Designing a nanobody against a STAS domain protein

The target, a STAS domain-containing protein from Balneolaceae: MNIIDTHKEGQVLSVTIHSHFNLRTKNKIESRLTPGINKLTINLINCNFIDSEGVIFLHEWLKSGNDLLLKKPPPIFFEILEILELDDLWDLENIIIN

The starting nanobody: QVQLQESGGGLVQAGGSLRLSCAAAGRTDSIDEMGWFRQAPGKEREFVGTMILSGGTTYYADSVKGRFIISRDNAKNTVYLQMNSLKPEDTAVYYCAAEVYDEEDDDYDDYWGQGTQVTVSS

Here is the predicted structure of the unmutated complex.
């Protein structure tokens, strides 16, 4: 199930992902990214599955010069970062909130 | 244009069983997937389980696997959540949710019910 909750405030889109962060979830988030939004805050406390499509989306978001905060990413997220060789490119201390 | 109505919540003793129903109305032929979420006081809404309607495939959160069963009525647009071996930790408002594919946006629209309270006493 790829249901998300979103809230916009100023230039920030806040997203809660309730189970799966995959390509369908990415497409839902992208449909909410209106002009002027330059920061994503994503709550992953109840996200039990994330795949490379989800991680690649976040990488492209950062590469475009935007800001990102991730709350409570699951262990699999860090495994995917390492496999994709992105763990050295991301400023994890400023992106991850536990 | 989908409306979801949950029913079947109530008070039950730990170890007991309860069955929730979610009736869908409106453009129900457009529903791709129906599922259940729950929210305990002071916590964020969490996933419980889901059914893909075309094939009947189900998926559950680890905390409810083996205890909760999602089924559907073939003659009606109704999905059920059978909850067995209930624990006090299952106390929450239970929400039905549906994903509907929107051809205009090439994306999925999300619909929620109003919720039904389930209280499991020790």
């Amino acid at each position: 199930m790829n249901i998300i909750d979103t809230h916009k405030e100023g230039q920030v889109l806040s997203v809660t992902i309730h189970s799966h962060f995959n390509l369908r979830t990415k497409n839902k988030i992208e449909s909410r990214l209106t002009p002027g939004i330059n920061k994503l805050t994503i709550n992953l406390i109840n996200c039990n599955f994330i795949d490379s499509e989800g991680v690649i989306f976040l990488h492209e978001w950062l590469k475009s010069g935007n800001d990102l905060l991730l709350k409570k990413p699951p262990p699999i997220f860090f495994e995917i970062l390492e496999i994709l060789e992105l763990d050295d490119l991301w400023d994890l201390e400023n992106i991850i909130i536990n | 244009q989908v409306q979801l109505q949950e029913s079947g919540g109530g008070l039950v003793q730990a170890g007991g069983s309860l069955r929730l129903s979610c009736a869908a109305a409106g453009r129900t032929d457009s529903i791709d997937e129906m599922g259940w979420f729950r929210q305990a006081p002071g916590k964020e809404r969490e996933f419980v389980g889901t059914m893909i309607l075309s094939g009947g495939t189900t998926y559950y959160a680890d905390s409810v696997k083996g205890r909760f069963i999602i089924s559907r009525d073939n003659a009606k647009n109704t999905v059920y959540l059978q909850m067995n071996s209930l624990k006090p930790e299952d106390t929450a408002v239970y929400y039905c949710a549906a994903e509907v594919y929107d051809e205009e946006d090439d994306d999925y629209d999300d619909y929620w019910g109003q919720g039904t309270q389930v209280t499991v006493s020790s």

The site joins the target's N-terminal residues, including M1 and I3, to a helical face bearing R24, K28, S31 and R32. The nanobody meets it with framework residues and its CDR loops. Numbering is sequential along each chain, without an antibody scheme. All structures and binding effects here are model predictions, not experimental findings. Each round swaps binder residues in the parent, the best design so far.

1. Binder D107, in CDR3, only grazes target N27, K28 and S31. Is D107→Y predicted to make the binder stickier? Yes, much stickier, and this becomes the parent. The tyrosine packs against all three residues and hydrogen-bonds to target S31 and R32. A broad ring probably covers this helix surface as a short aspartate cannot.

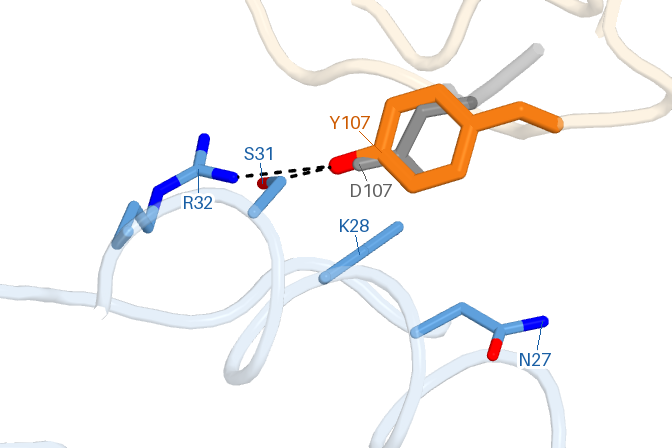
D107→Y beside target N27, K28, S31 and R32, with the old side chain gray, the new one orange and target residues blue. Each close-up shows one of several predicted models, with close polar atoms joined by dashes; the text goes by what most predictions agree on, which may be fewer bonds.

2. Binder E33, in CDR1, packs against target M1 and hydrogen-bonds to its backbone. In CDR3, Y108 packs and hydrogen-bonds with target R24, and D109 pairs with target R32. Is E33→Q/Y108→R/D109→Y likely to strengthen binding? No, it probably weakens it greatly. No reliable pose emerges. Removing two acids and adding an arginine may suit this basic site poorly, though the swaps cannot be judged separately.

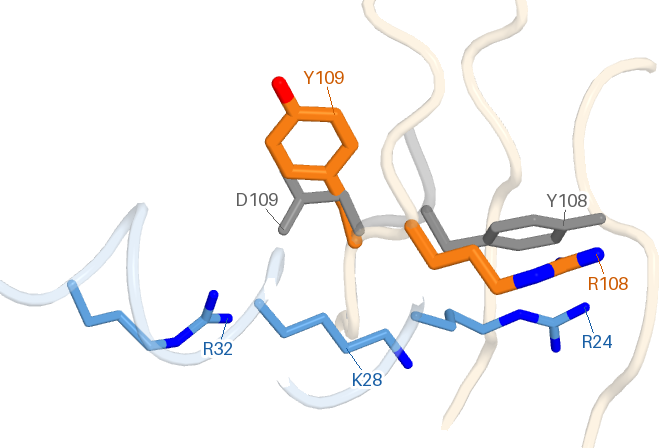
Y108→R/D109→Y laid onto the parent's pose, with target R24, K28 and R32.

3. Binder E99, in CDR3, packs against target I3 and forms salt bridges with R24 and K28, while binder Y107 lies along the helix. Is the E99→L/Y107→T variant a stronger binder? No, it is predicted to be far weaker. The model cannot place it with confidence. Leucine cannot form salt bridges and threonine has no ring, so either could be responsible.

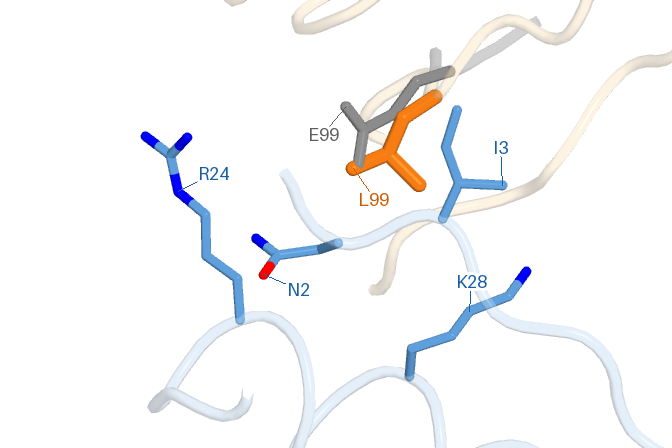
E99→L with target N2, I3, R24 and K28.

4. Binder E33 holds target M1, and binder Y107 touches target N27, K28, S31 and R32. How would you rate E33→D/Y107→P for binding? Very harmful, most likely. D33 still packs against M1 but loses the backbone hydrogen bond, and P107 makes no lasting contact. Proline may also distort the loop. New contacts elsewhere, including a salt bridge from binder D32 to target R24, do not compensate.

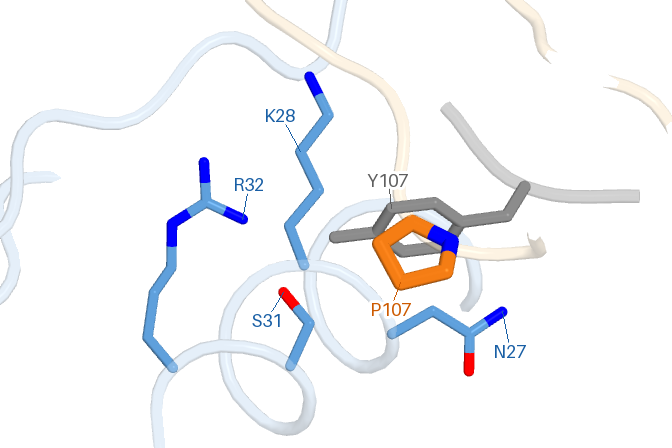
Y107→P with target N27, K28, S31 and R32.

5. Now take E33→D alone, at the glutamate that hydrogen-bonds to target M1. Would you order it, expecting better binding than the parent's? The prediction is worse; binding drops. Aspartate keeps the charge and the packing but is one carbon shorter, apparently too short for that bond. Binder Y107 also slips off target N27 and K28. The drop is smaller than in round 4, suggesting that the proline added its own damage.

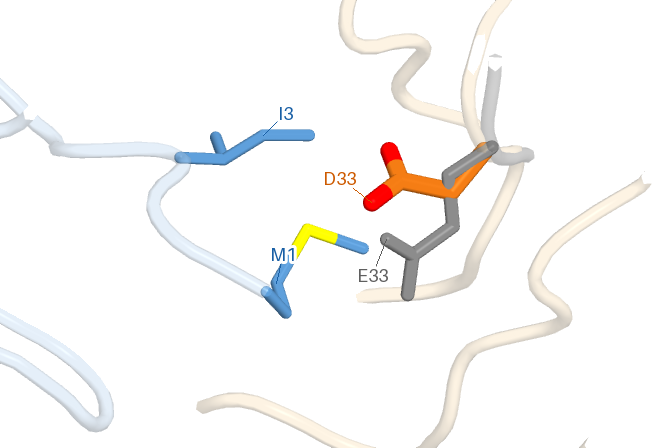
E33→D with target M1 and I3.

6. Binder T57, in CDR2, has no persistent contact with the target. Does T57→S strengthen the binder's hold? No, predicted binding stays roughly where it was, and the parent stands. Serine makes no lasting contact either, so the missing methyl group probably matters little, although binder Y107 loses its packing against target K28.

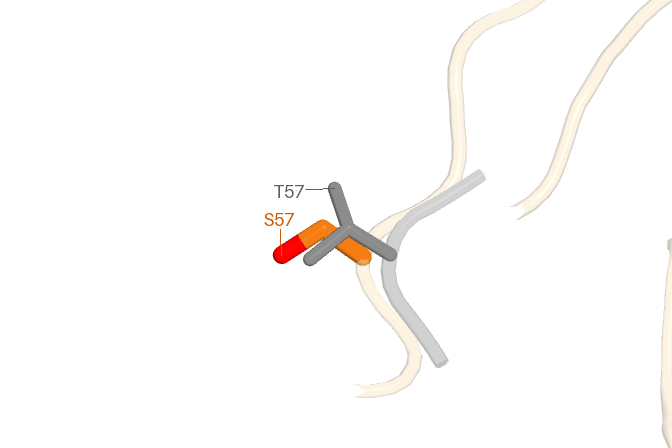
T57→S, with no target residue close enough to be drawn.

7. Binder Y108 meets target R24, and D109 meets target R32. Their neighbor D110 packs against target I3 and K28, forms a salt bridge with K28 and hydrogen-bonds to the I4 backbone. Does Y108→F/D109→S/D110→M make the binder stickier? No, far less sticky, the model says. It finds no dependable pose. Two acids and the tyrosine hydroxyl disappear together, plausibly dismantling the polar network around the target's basic residues.

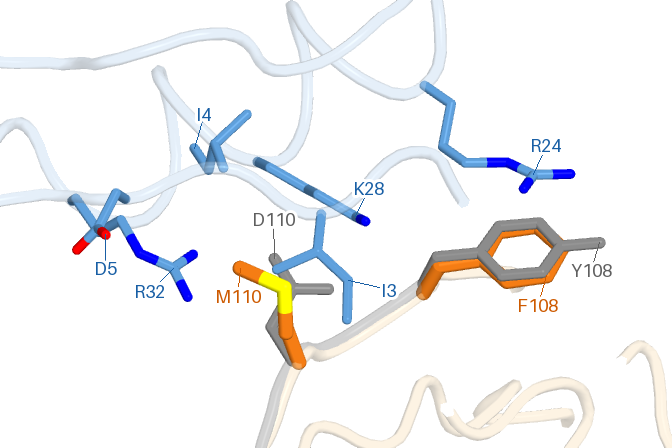
Y108→F/D110→M laid onto the parent's pose, with target I3, I4, D5, R24, K28 and R32.

8. Binder Y107 packs along the target helix and hydrogen-bonds to S31 and R32. Is Y107→H likely to strengthen binding? No, it is probably neutral, so tyrosine stays. Histidine keeps only the packing against target N27. That so little changes suggests a flat ring matters more here than those hydrogen bonds.

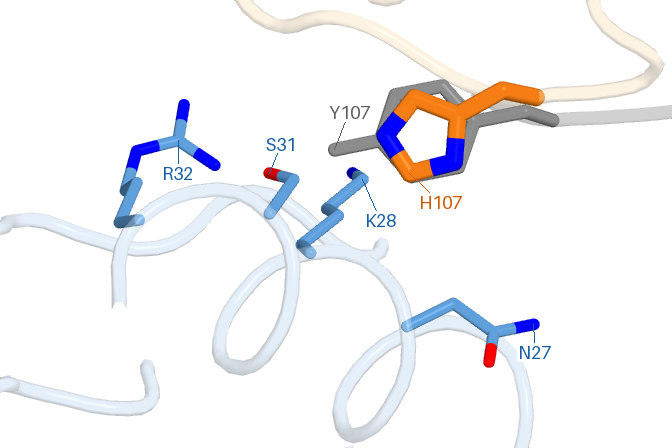
Y107→H with target N27, K28, S31 and R32.

9. Binder A98, in CDR3, just brushes target M1 and I3. Is the A98→F variant a stronger binder? No, it is expected to bind about as well, and it is not kept. Phenylalanine merely grazes I3, while nearby packing shifts a little. The added bulk apparently finds nothing to fill on the target.

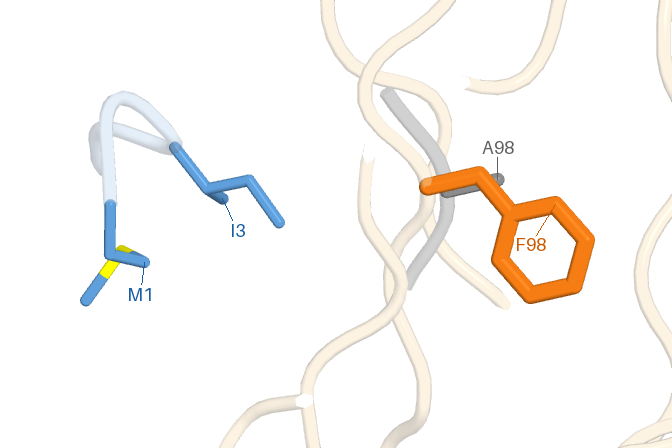
A98→F with target M1 and I3.

10. Binder Y108 rests on target R24, and binder D110 links target I3, I4 and K28. How does Y108→R/D110→E rate as a change to binding? Very harmful, most likely. The predicted placement becomes unreliable. Arginine would face another positive charge, and the longer glutamate may not fit where aspartate bonds to the backbone, but neither swap is isolated.

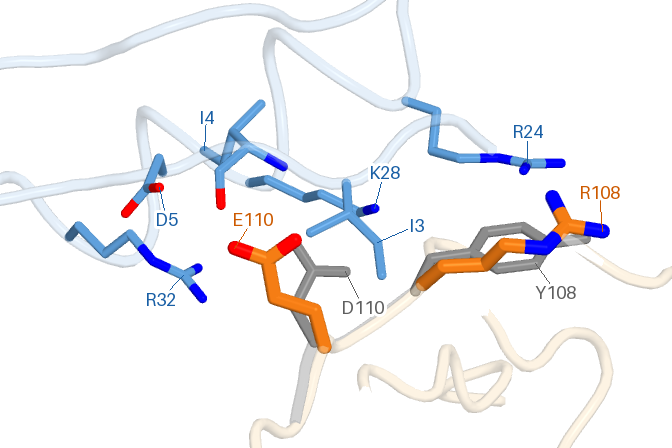
Y108→R/D110→E laid onto the parent's pose, with target I3, I4, D5, R24, K28 and R32.

11. Binder E99 forms salt bridges with both target R24 and K28. If you order E99→H, should you expect better or worse binding? Worse; predicted binding drops. Histidine packs against target I3 and K28 and hydrogen-bonds to K28, but both bridges are gone, and binder Y107 loses much of its helix contact. This single swap suggests that the position needs its negative charge.

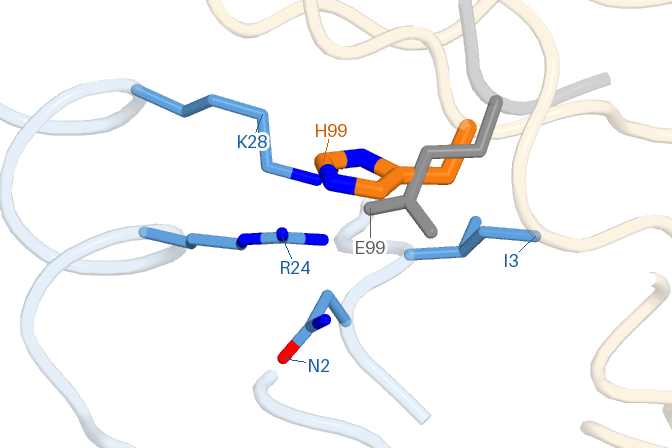
E99→H with target N2, I3, R24 and K28.

12. Binder G35, in CDR1, skims target M1; T50, in CDR2, packs against it; and Y107 covers the helix. Does G35→V/T50→I/Y107→D strengthen the hold? No, modelled binding gets much weaker. No convincing pose is found. Restoring aspartate undoes the gain of round 1, and valine may crowd the space beside M1, though each swap's share is unknown.

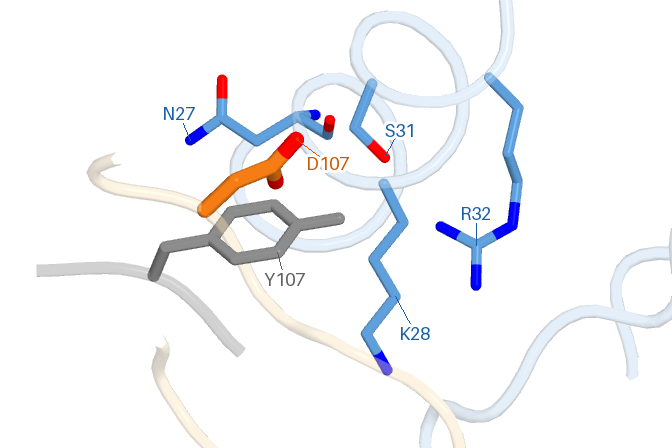
Y107→D laid onto the parent's pose, with target N27, K28, S31 and R32.

13. Binder Y107 and Y108 together cover the target helix from R24 to R32. Is Y107→Q/Y108→K predicted to make the binder stickier? No, much less sticky. The model settles on no trustworthy arrangement. Two rings give way to flexible chains, and the lysine brings positive charge toward target R24; both changes could hurt.

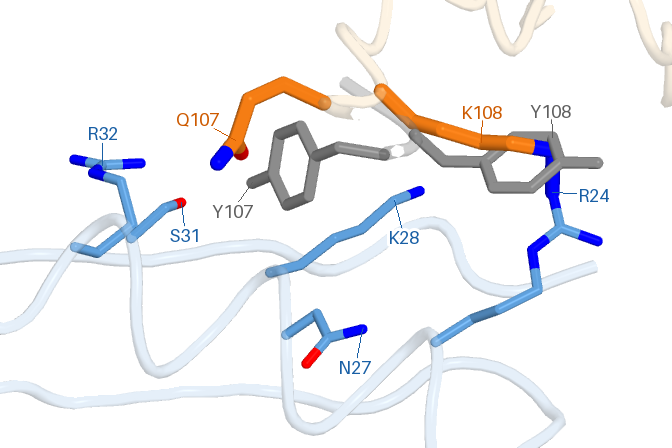
Y107→Q/Y108→K with target R24, N27, K28, S31 and R32.

14. Binder E103, in CDR3, makes no lasting target contact, while Y107 both packs and hydrogen-bonds along the helix. Is E103→Y/Y107→F likely to strengthen binding? Yes, likely, and both swaps enter the new parent. F107 packs against target N27 and S31 without hydrogen bonds, again suggesting that the ring is what counts. Y103 stays off the target. The contacts do not explain the gain, and neither swap can claim it alone.

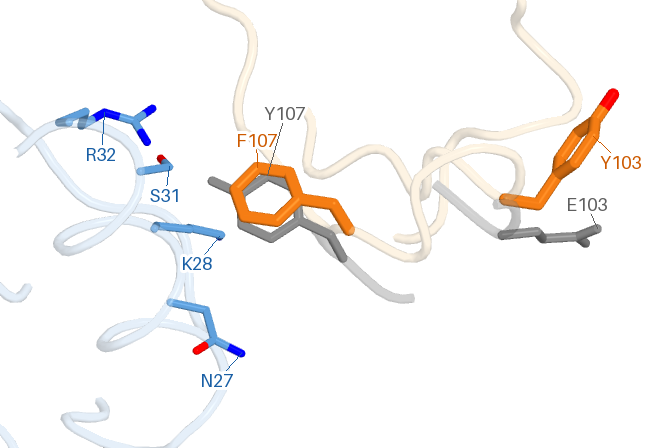
E103→Y/Y107→F with target N27, K28, S31 and R32.

15. In this parent, binder E33 only grazes target M1 and N2, and binder Y108 packs against target R24. Is the E33→H/Y108→D variant a stronger binder? No, it is computed to be far weaker. D108 gains salt bridges to target R24 and K28, but H33 has no stable contact, binder F107 leaves the helix and binder A97 leaves target I3. Extra charge pairs apparently cannot make up for the lost packing.

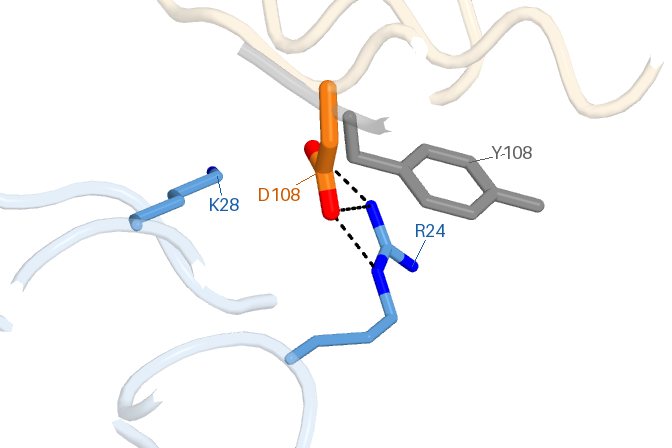
Y108→D with target R24 and K28.

16. Binder T50 packs against target M1, and binder E99 bridges target R24 and K28. How would you rate T50→A/E99→Q? Very harmful to binding, most likely. A50 still touches M1. Q99 packs against target I3 and K28 and hydrogen-bonds to K28, but forms no salt bridge. The lost charge is the likelier cause, given round 11, though the smaller alanine may contribute.

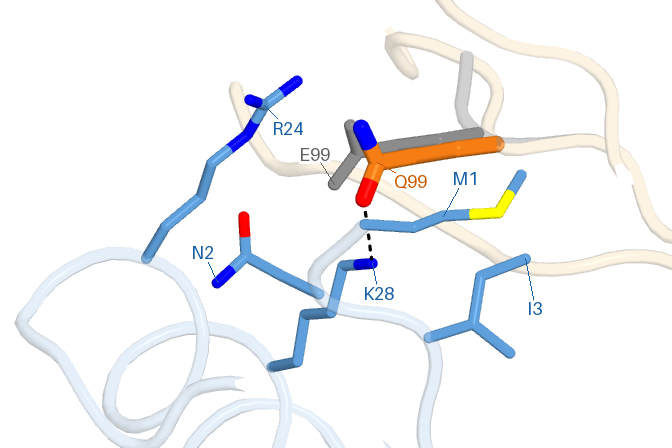
E99→Q with target M1, N2, I3, R24 and K28.

17. Binder T50 rests against target M1, whereas T57 and CDR3's D105 have no regular target contact. Would you order T50→I/T57→S/D105→R, expecting better or worse binding? Better; predicted binding improves, and all three swaps are kept. I50 packs against M1, S57 and R105 stay clear of the target, and binder E33 gains a hydrogen bond to the target's N2 backbone. Isoleucine may suit the greasy methionine better, but it also appeared in round 12's losing variant and is never tested alone.

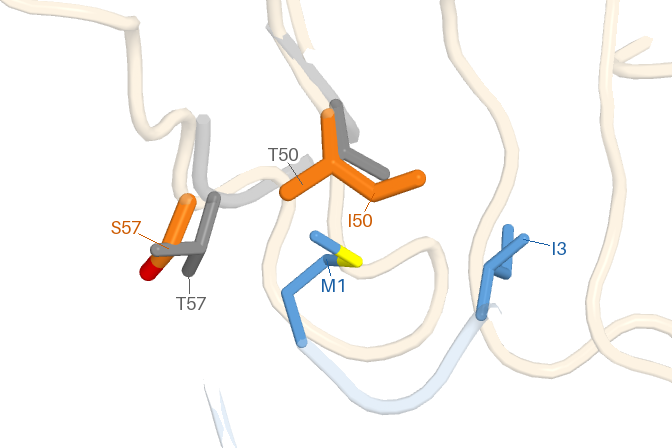
T50→I/T57→S with target M1 and I3.

The best design overall is that of round 17. It carries T50→I/T57→S/E103→Y/D105→R/D107→F, has a confidently modelled interface and is predicted to bind far better than the start.

Its sequence: QVQLQESGGGLVQAGGSLRLSCAAAGRTDSIDEMGWFRQAPGKEREFVGIMILSGGSTYYADSVKGRFIISRDNAKNTVYLQMNSLKPEDTAVYYCAAEVYDYERDFYDDYWGQGTQVTVSS

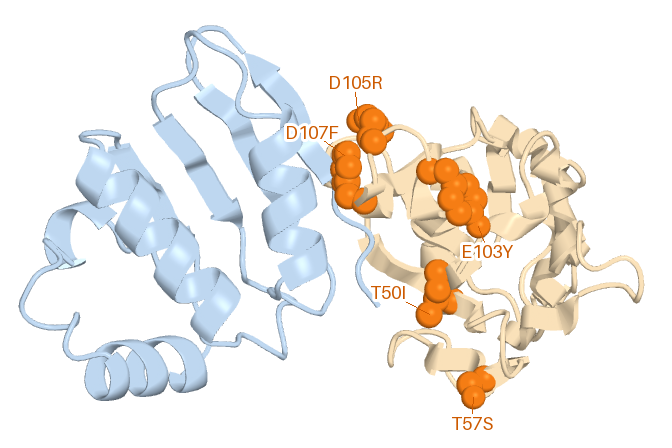
The final complex, with the target pale blue, the binder pale orange and side chains that differ from the start as orange spheres.

So what does this target want from a binder? At its N-terminus, the predictions favor hydrophobic cover: binder F37, F47 and I50 against target M1, and binder F37, A97 and W112 against target I3. Binder position 33 does better with glutamate, which can reach the target's backbone, than with aspartate. At the edge, framework E44 hydrogen-bonds to target T16 and N43, and R45 pairs with target D5, though neither is varied here.

Along the helix, the predictions favor acids combined with rings. Binder E99 pairs with target R24 and K28, D32 with R24, D110 with K28 and D109 with R32. Binder position 107 prefers an aromatic side chain, and Y108 packs against target R24. Single swaps support the choices at 33, 99 and 107, while the case for 108 to 110 rests on combined swaps. The predictions argue against neutralizing E99, shortening E33, giving up the ring at 107 or placing a positive charge at 108.